Researcher: The target is a family 4 glycosyltransferase from a gammaproteobacterium, possibly just one domain of it.

Its sequence is MERLLVTSDLRAIAVGRLVPVKRFDVLIQAWKHIPNHISIVGAGPERLRLETLVANLGLQDRVNFLGERSDVQDLFTDHQMLVATSEREGFGYVFLEALQANLVVISTATGIAADLIPNEYLIDPLSVANVSLTVNRTLRDFERAKQDFESVWIQAGDMTVKKMVTETFATYQDTLTQRNSFKKSR

The starting 91-residue minibinder is MSKEERKRFERQFRELVRLYIEMLKLAAEIHRQIEEEIRELEEDEDDDEDKEEELKELKELLKDFKEHFEDDVEYFKSRLKWYKRKLEEDR

In silico complex, binder last:
């Protein structure tokens, strides 16, 4: 067996409310095939179901629920990769923070994530197999992943939470405005 | 942390508080507009399938907005707690 450097020491983190749209169930199922540790940060109504899933899959040794945390930026220093499996929201403030902390980000191809994250690190379509494949491929040659993200980290350094707040709410406003214009023309 | 670093963190904390308040104002306005659109459509006496599909779309937009808003609130609360803890640890 070829010796991989310290690949098994690389740690992943996932951050978000434990609600169905975030698809932590797919993330956990994919982790059956991933030997590395993952920290899951967040709270929500899915917590008991997800903990039961971890137990049923025998993953308690490497899938860790940390609960709701106020020190996520500090947690990033102990991790190398963020993984997100959300169905509808692909890129949020936590993704920006992870990129600003020089994490590699693997995410579903939704929203702004499709424009910022290199295609090799996008999960499309979302499936247990695609999550496992993408994560393991990234971990196997993590130095290449870091090289691929150098420009992404520079771009993230130029972004701010204020700009993201402004742009997000402008999108909702534009949707409501366009809907009214369309109805008037009918 | 140094005196300059502490002043920088205090500024960042105050700016984050201001941004959270601004976000809450923006969210309240969007929420109001969506609910107003729903109410106006429900009061429309034209009861065809176009109305039902438009109502479904608006209700899904409201649900999506509320989930996004909850994510934003959790983010800001977490970051504000982080700054408070860092400033208290340095006192």
């Amino acid at each position: 067996m070829e010796r991989l450097l310290v690949t098994s020491d690389l740690r992943a983190i996932a951050v978000g409310r434990l609600v169905p749209v975030k698809r932590f169930d797919v993330l956990i199922q994919a982790w059956k095939h991933i030997p590395n540790h993952i920290s899951i940060v967040g709270a929500g109504p899915e917590r008991l179901r997800l903990e039961t899933l971890v137990a049923n899959l025998g993953l308690q040794d490497r899938v860790n629920f940390l609960g709701e945390r106020s020190d996520v930026q500090d947690l990033f220093t102990d991790h190398q990769m963020l993984v997100a499996t959300s169905e509808r929201e692909g890129f949020g403030y936590v993704f920006l923070e992870a990129l600003q902390a020089n994490l590699v980000v693997i995410s579903t191809a939704t929203g702004i994530a499709a424009d910022l994250i290199p295609n090799e690190y996008l999960i499309d379509p979302l499936s247990v197999a695609n999550v496992s494949l993408t994560v393991n491929r990234t971990l196997r040659d993590f130095e290449r992943a870091k090289q691929d993200f150098e420009s992404v980290w520079i771009q993230a350094g130029d972004m701010t939470v204020k700009k993201m707040v402004t742009e997000t709410f402008a999108t909702y406003q534009d949707t409501l405005t366009q809907r009214n214009s369309f109805k008037k023309s009918r | 942390m140094s005196k300059e670093e502490r002043k920088r963190f205090e500024r960042q904390f105050r700016e984050l508080v201001r941004l959270y308040i601004e976000m809450l104002k923006l969210a309240a306005e969007i929420h109001r507009q969506i609910e107003e659109e729903i109410r106006e459509l429900e009061e429309d006496e034209d009861d065809d399938e176009d109305k039902e599909e438009e109502l479904k779309e608006l209700k899904e937009l409201l649900k999506d907005f509320k989930e996004h808003f909850e994510d934003d609130v959790e983010y800001f609360k977490s970051r504000l707690k982080w700054y408070k803890r860092k400033l208290e640890e340095d006192r």

Where does it sit?

Modeller: Two binder helices lie along the target's helix bearing V165, F169, Y172 and L176. The second also reaches target Y93, E97 and the loops around R17 and S70. Every structure and binding outcome here is computed, not measured. Swaps are in the binder, the residues they touch are the target's, and the parent is the best design so far.

Researcher: Q33 hydrogen-bonds to Q173, E37 to N180, and H68 rests on T168 and Y172. Would Q33Y/E37T/H68Y make the binder better?

Modeller: Probably not; it looks far worse. Y33 and T37 reach R179, Y68 moves to E89 and G90, and the binder shifts. The larger rings may not fit the original arrangement.

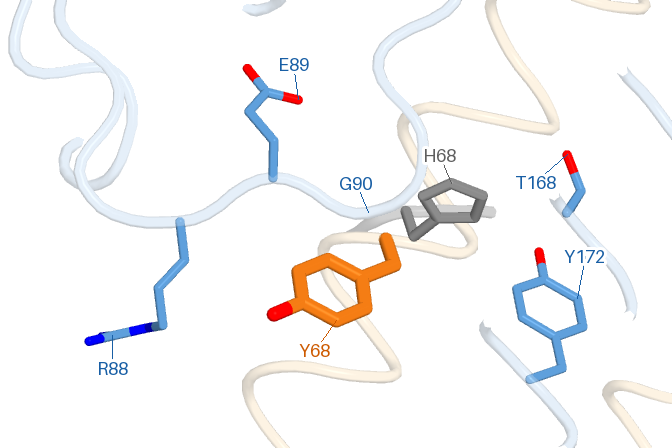
H68Y with target R88, E89, G90, T168 and Y172; close-ups show old side chains gray, new ones orange and target residues blue. Dashes in these pictures mark polar contacts in a single prediction; the text goes by what most predictions agree on, which may be fewer bonds.

Researcher: D50 grazes R186 and F76 lies on V165. D50S/F76W: keep or toss?

Modeller: Toss; predicted binding worsens sharply. W76 spreads onto Y93 and V161, but the binder moves and its L19 loses V161 and K162, perhaps through crowding.

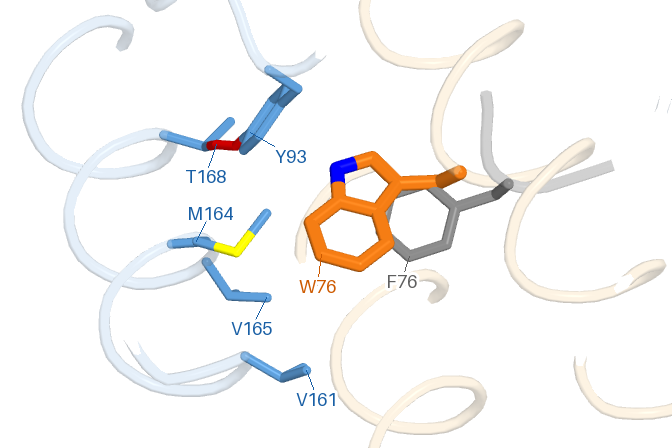
F76W with target Y93, V161 and V165.

Researcher: I30 touches Y172, Q173 and L176, and E37 bonds to N180. Give me a call on I30M/E37A.

Modeller: Indifferent; predicted binding is flat. M30 trades L176 for F169, and A37 gives up the hydrogen bond, which may be dispensable.

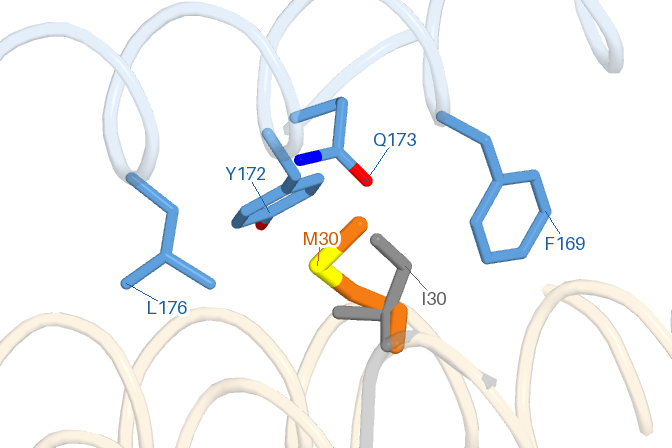
I30M with target F169, Y172, Q173 and L176.

Researcher: H68 sits against Y172, and binder D71 forms salt bridges with R17 and K22. Predict the consequence of H68V/D71T.

Modeller: Probably much weaker engagement. No reliable bound arrangement emerges. Losing the acid between those positive side chains could explain it, as could the valine.

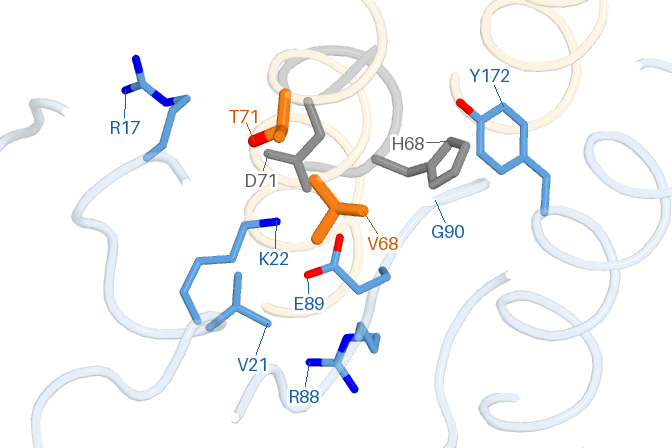
H68V/D71T with target R17, K22, E89 and Y172.

Researcher: F65 contacts F169 and Y172, and E70 pairs with R17. Does F65L/E70V hold on as well as the parent?

Modeller: No, it is predicted to hold far less well. L65 finds no stable contact, and V70 touches R17 without offering a charge. Either loss could matter.

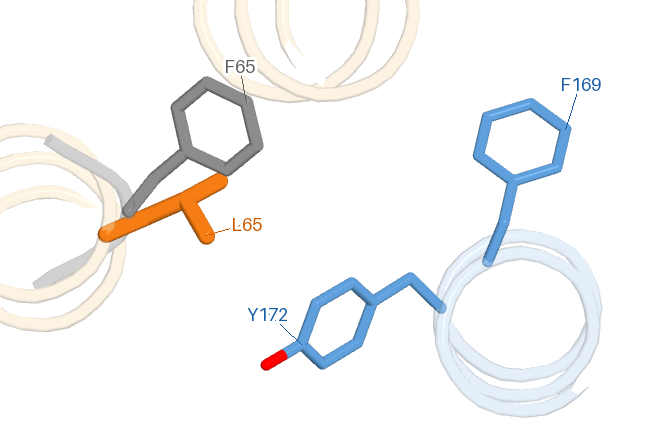
F65L with target F169 and Y172.

Researcher: L26 meets F169, L58 meets R179, and R85 brushes the S70 loop. Is L26Y/L58Q/R85H better, worse or the same?

Modeller: Much worse, by prediction. Y26 bonds to Q173, Q58 moves to F182 and H85 loses touch. The binder shifts and its A27 leaves F169, possibly displaced by the tyrosine's bulk.

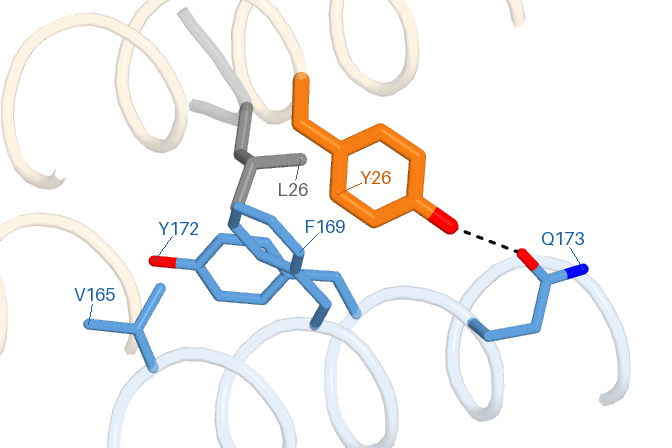
L26Y with target F169, Y172 and Q173.

Researcher: D44 has no stable contact, E70 pairs with R17, and Y75 touches Y93, E97 and V161. Would D44E/E70V/Y75W improve the binder?

Modeller: Probably not; it looks worse. E44 pairs with R186 and W75 keeps the hydrogen bond to E97, but the binder shifts. Both E70V variants lose the salt bridge and fare poorly, suggesting that charge is useful.

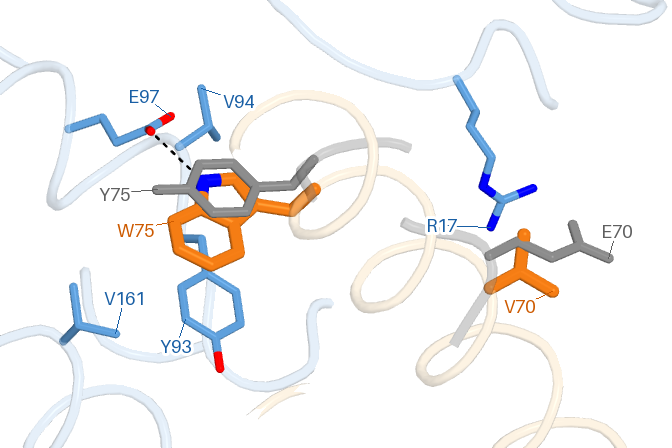
Y75W/E70V with target R17, Y93, E97 and V161.

Researcher: L41 has no lasting contact, while L61 nestles against Y172, T175 and L176. L41M/L61A: keep or toss?

Modeller: Toss; predicted binding falls steeply, with no convincing complex. Alanine is probably too small to cover that patch.

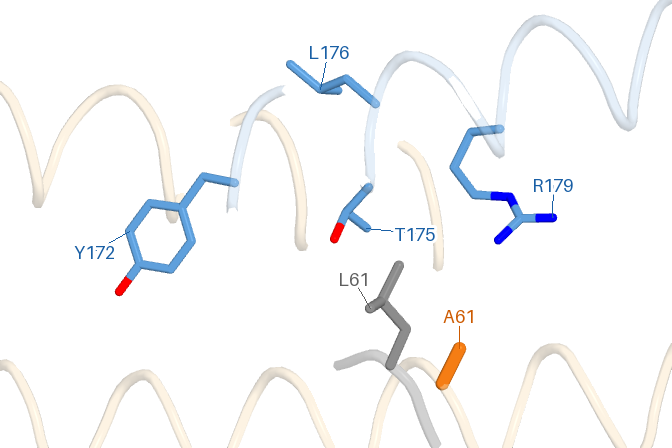
L61A with target Y172, T175 and L176.

Researcher: L19 touches V161 and K162, E57 nothing steadily, and Y75 lies on Y93, E97 and V161. Your call on L19T/E57Q/Y75W?

Modeller: Keep; predicted binding improves, making this the parent. T19 adds V165, and W75 retains tyrosine's partners, including the bond to E97. Its broad ring may suit that surface, but it also appears in a losing variant, so credit is uncertain.

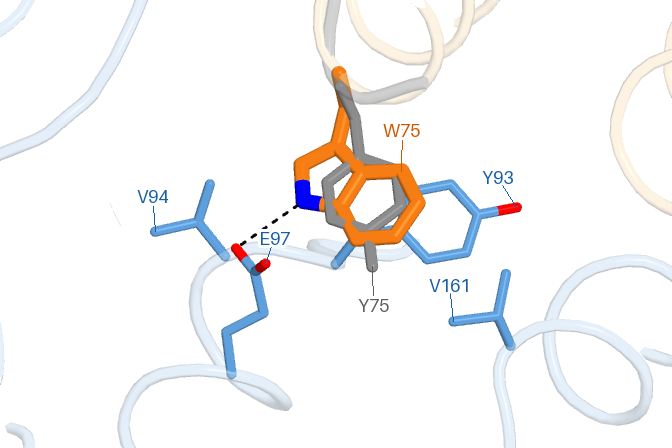
Y75W with target Y93, E97 and V161.

Researcher: E37 now engages R179 and N180, L58 touches R179, and R79 pairs with E97. What does E37N/L58Y/R79Y do to engagement?

Modeller: It probably weakens it greatly. N37 only grazes R179, Y58 adds F182, and Y79 lies on Q73 as the binder shifts. Losing the salt bridge to E97 is a plausible cause.

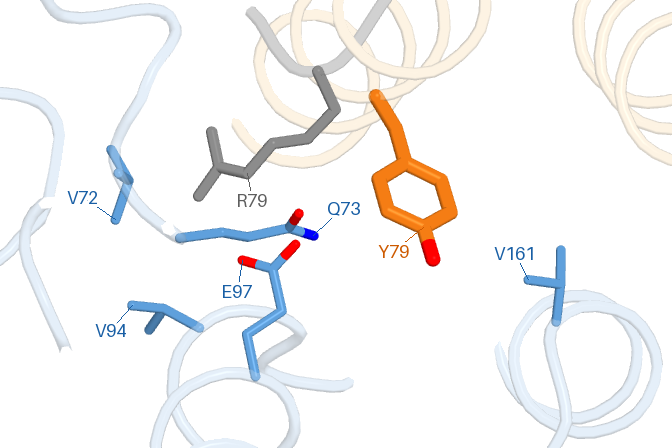
R79Y with target V72, Q73 and E97.

Researcher: L26 rests on F169, E40 skims K183, and F65 touches F169 and Y172. Does L26I/E40A/F65W hold on as well?

Modeller: No, less well in the model. I26 and W65 keep the same partners, while A40 has none. Binder T19 loses V165 and I30 loses L176, so the new shapes may disturb nearby packing.

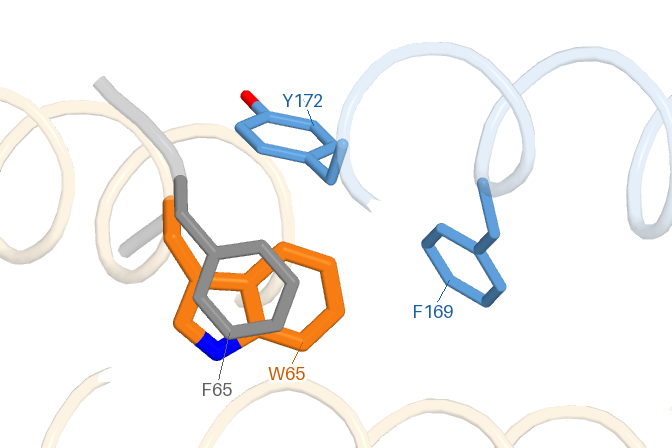
F65W with target F169 and Y172.

Researcher: I30 lies on Y172, Q173 and L176, E60 has no stable partner, and D72 touches Y93. Is I30M/E60Q/D72S better, worse or the same?

Modeller: Better, by prediction, and it becomes the parent. M30 adds F169, while S72 hydrogen-bonds to Y93 and touches F91, as binder H68 now does. A small neutral residue may suit that aromatic spot better than an acid, though nothing isolates it.

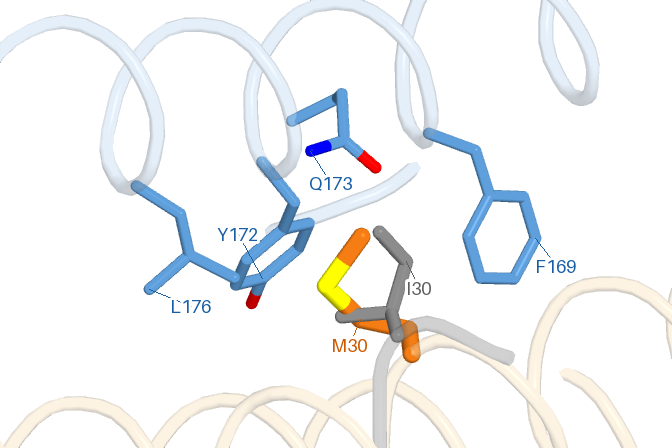
I30M with target F169, Y172, Q173 and L176.

Researcher: Q60 has no regular contact, H68 bonds to Y172 and the G90 backbone, and F76 covers Y93, V161 and V165. Would Q60N/H68L/F76L help?

Modeller: Probably not; it looks far worse. L68 touches G90 and Y172 but its side chain cannot hydrogen-bond, and L76 loses contact. Both losses could contribute.

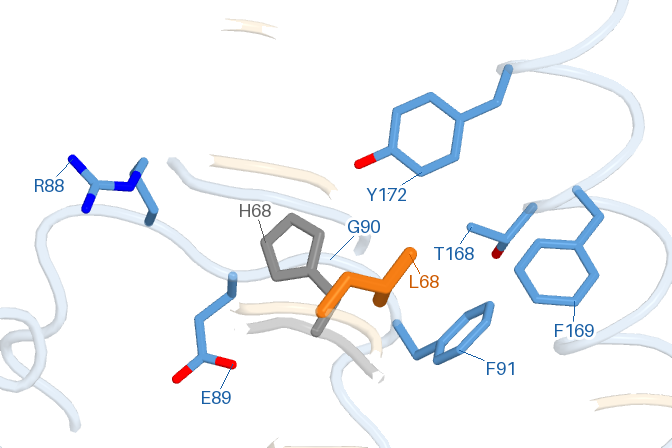
H68L with target G90, F91, T168 and Y172.

Researcher: Q33 bonds to Q173, I34 touches L176, and F65 meets F169 and Y172. Q33R/I34T/F65I: keep or toss?

Modeller: Toss; predicted binding worsens. R33 lies on L176 without the Q173 bond, T34 only brushes L176, and I65 retains just Y172. The hold on this helix probably loosens.

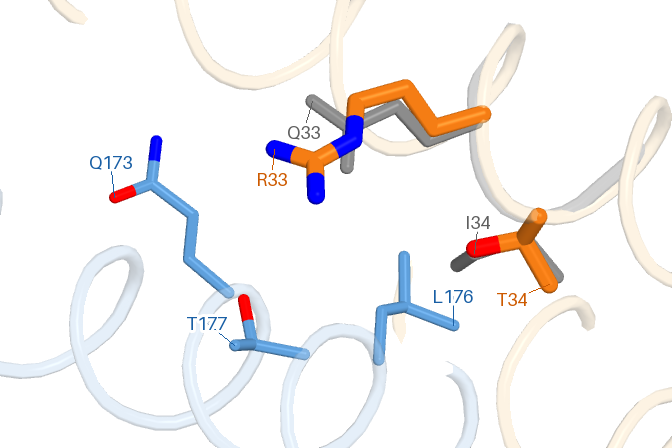
Q33R/I34T with target Q173, L176 and T177.

Researcher: M23 lies on V165 and F169, E37 bonds to N180, and R79 pairs with E97. What is your call on M23Y/E37H/R79I?

Modeller: Cut; predicted binding is far worse, with no dependable placement. Tyrosine may crowd the helix, and isoleucine cannot pair with E97.

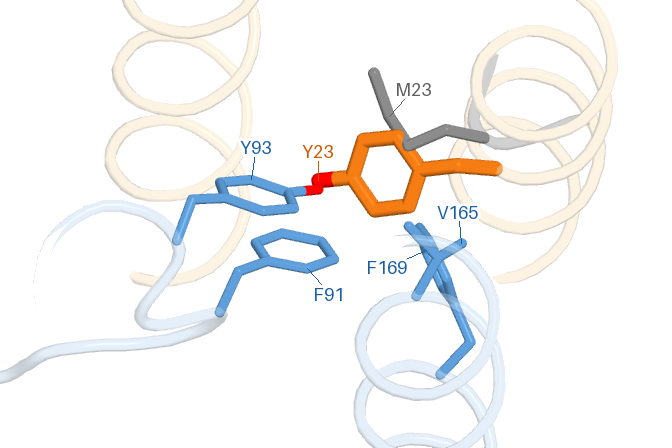
M23Y, laid onto the parent's pose, with target F91, Y93, V165 and F169.

Researcher: E37 bonds to N180, L61 touches Y172, T175 and L176, and F65 touches F169 and Y172. Predict the effect of E37S/L61F/F65Y.

Modeller: Probably no change in engagement, so the parent stays. Each replacement keeps those partners, suggesting there is room for these rings.

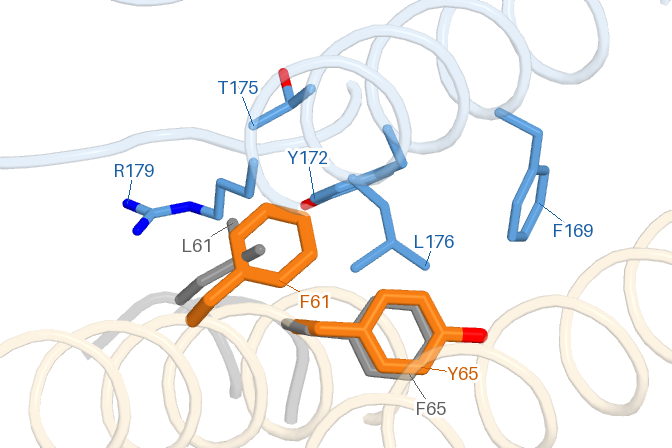
L61F/F65Y with target F169, Y172, T175 and L176.

Researcher: F65 rests on F169 and Y172, and R79 touches V72 and pairs with E97. Does F65S/R79W hold on as well?

Modeller: No, far less well in the prediction, which finds no credible complex. Serine sheds hydrophobic surface, and every variant replacing R79 fares badly, pointing to its charge.

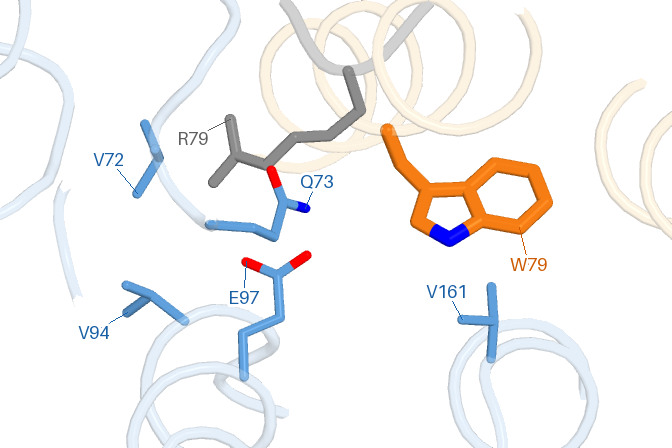
R79W with target V72, Q73 and E97.

Researcher: F65 contacts F169 and Y172, while H68 lies along E89, G90 and F91 and bonds to Y172. Is F65L/H68D better, worse or the same?

Modeller: Better, by prediction, so both swaps carry forward. L65 stays on Y172. D68 keeps the Y172 bond, touches F91 and forms a salt bridge with R88. That pairing may explain the gain, since F65L fares badly alongside E70V, but neither swap is tested alone.

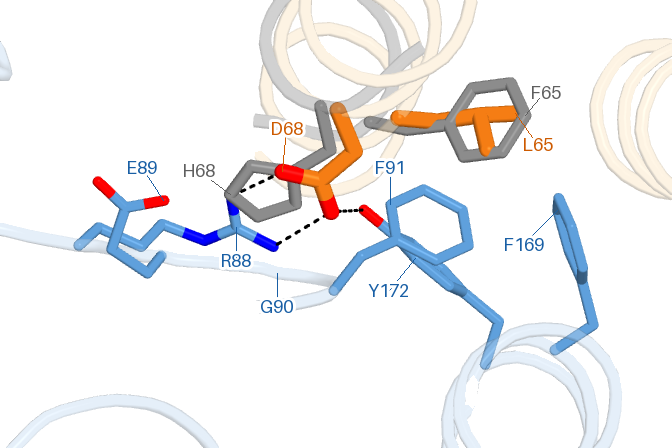
H68D/F65L with target R88, F91, F169 and Y172.

Researcher: Which design is best overall?

Modeller: That one, carrying L19T/I30M/E57Q/E60Q/F65L/H68D/D72S/Y75W. It is predicted to bind far better than the start, with a confidently modelled interface.

Its sequence is MSKEERKRFERQFRELVRTYIEMLKLAAEMHRQIEEEIRELEEDEDDDEDKEEELKQLKQLLKDLKEDFEDSVEWFKSRLKWYKRKLEEDR

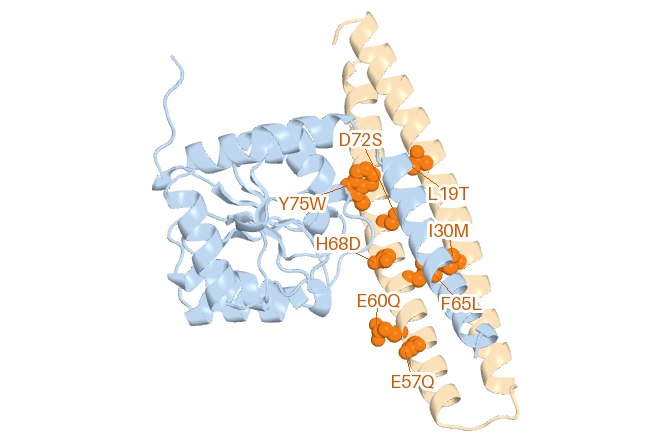
The final complex, with the target pale blue, the binder pale orange and side chains differing from the start as orange spheres.

Researcher: What does this target want from a binder?

Modeller: The predictions favor hydrophobic side chains along the target's V165 to L176 stretch: binder M23, L26, M30 and I34, leucine or phenylalanine at 61, and leucine or a phenylalanine-sized ring at 65. Around target Y93 and V161, they favor aromatic W75 and F76 beside a small, polar S72.

They also favor matched charges: binder D68 with target R88, E70 with R17, D71 with R17 and K22, and R79 with E97. Position 37 appears more forgiving.

Because swaps come in groups, individual blame is tentative. Still, the predictions argue against removing those charges, putting very small residues at 61 or 65, placing valine, leucine or tyrosine at 68, or adding bulk at 23, 26 or 76.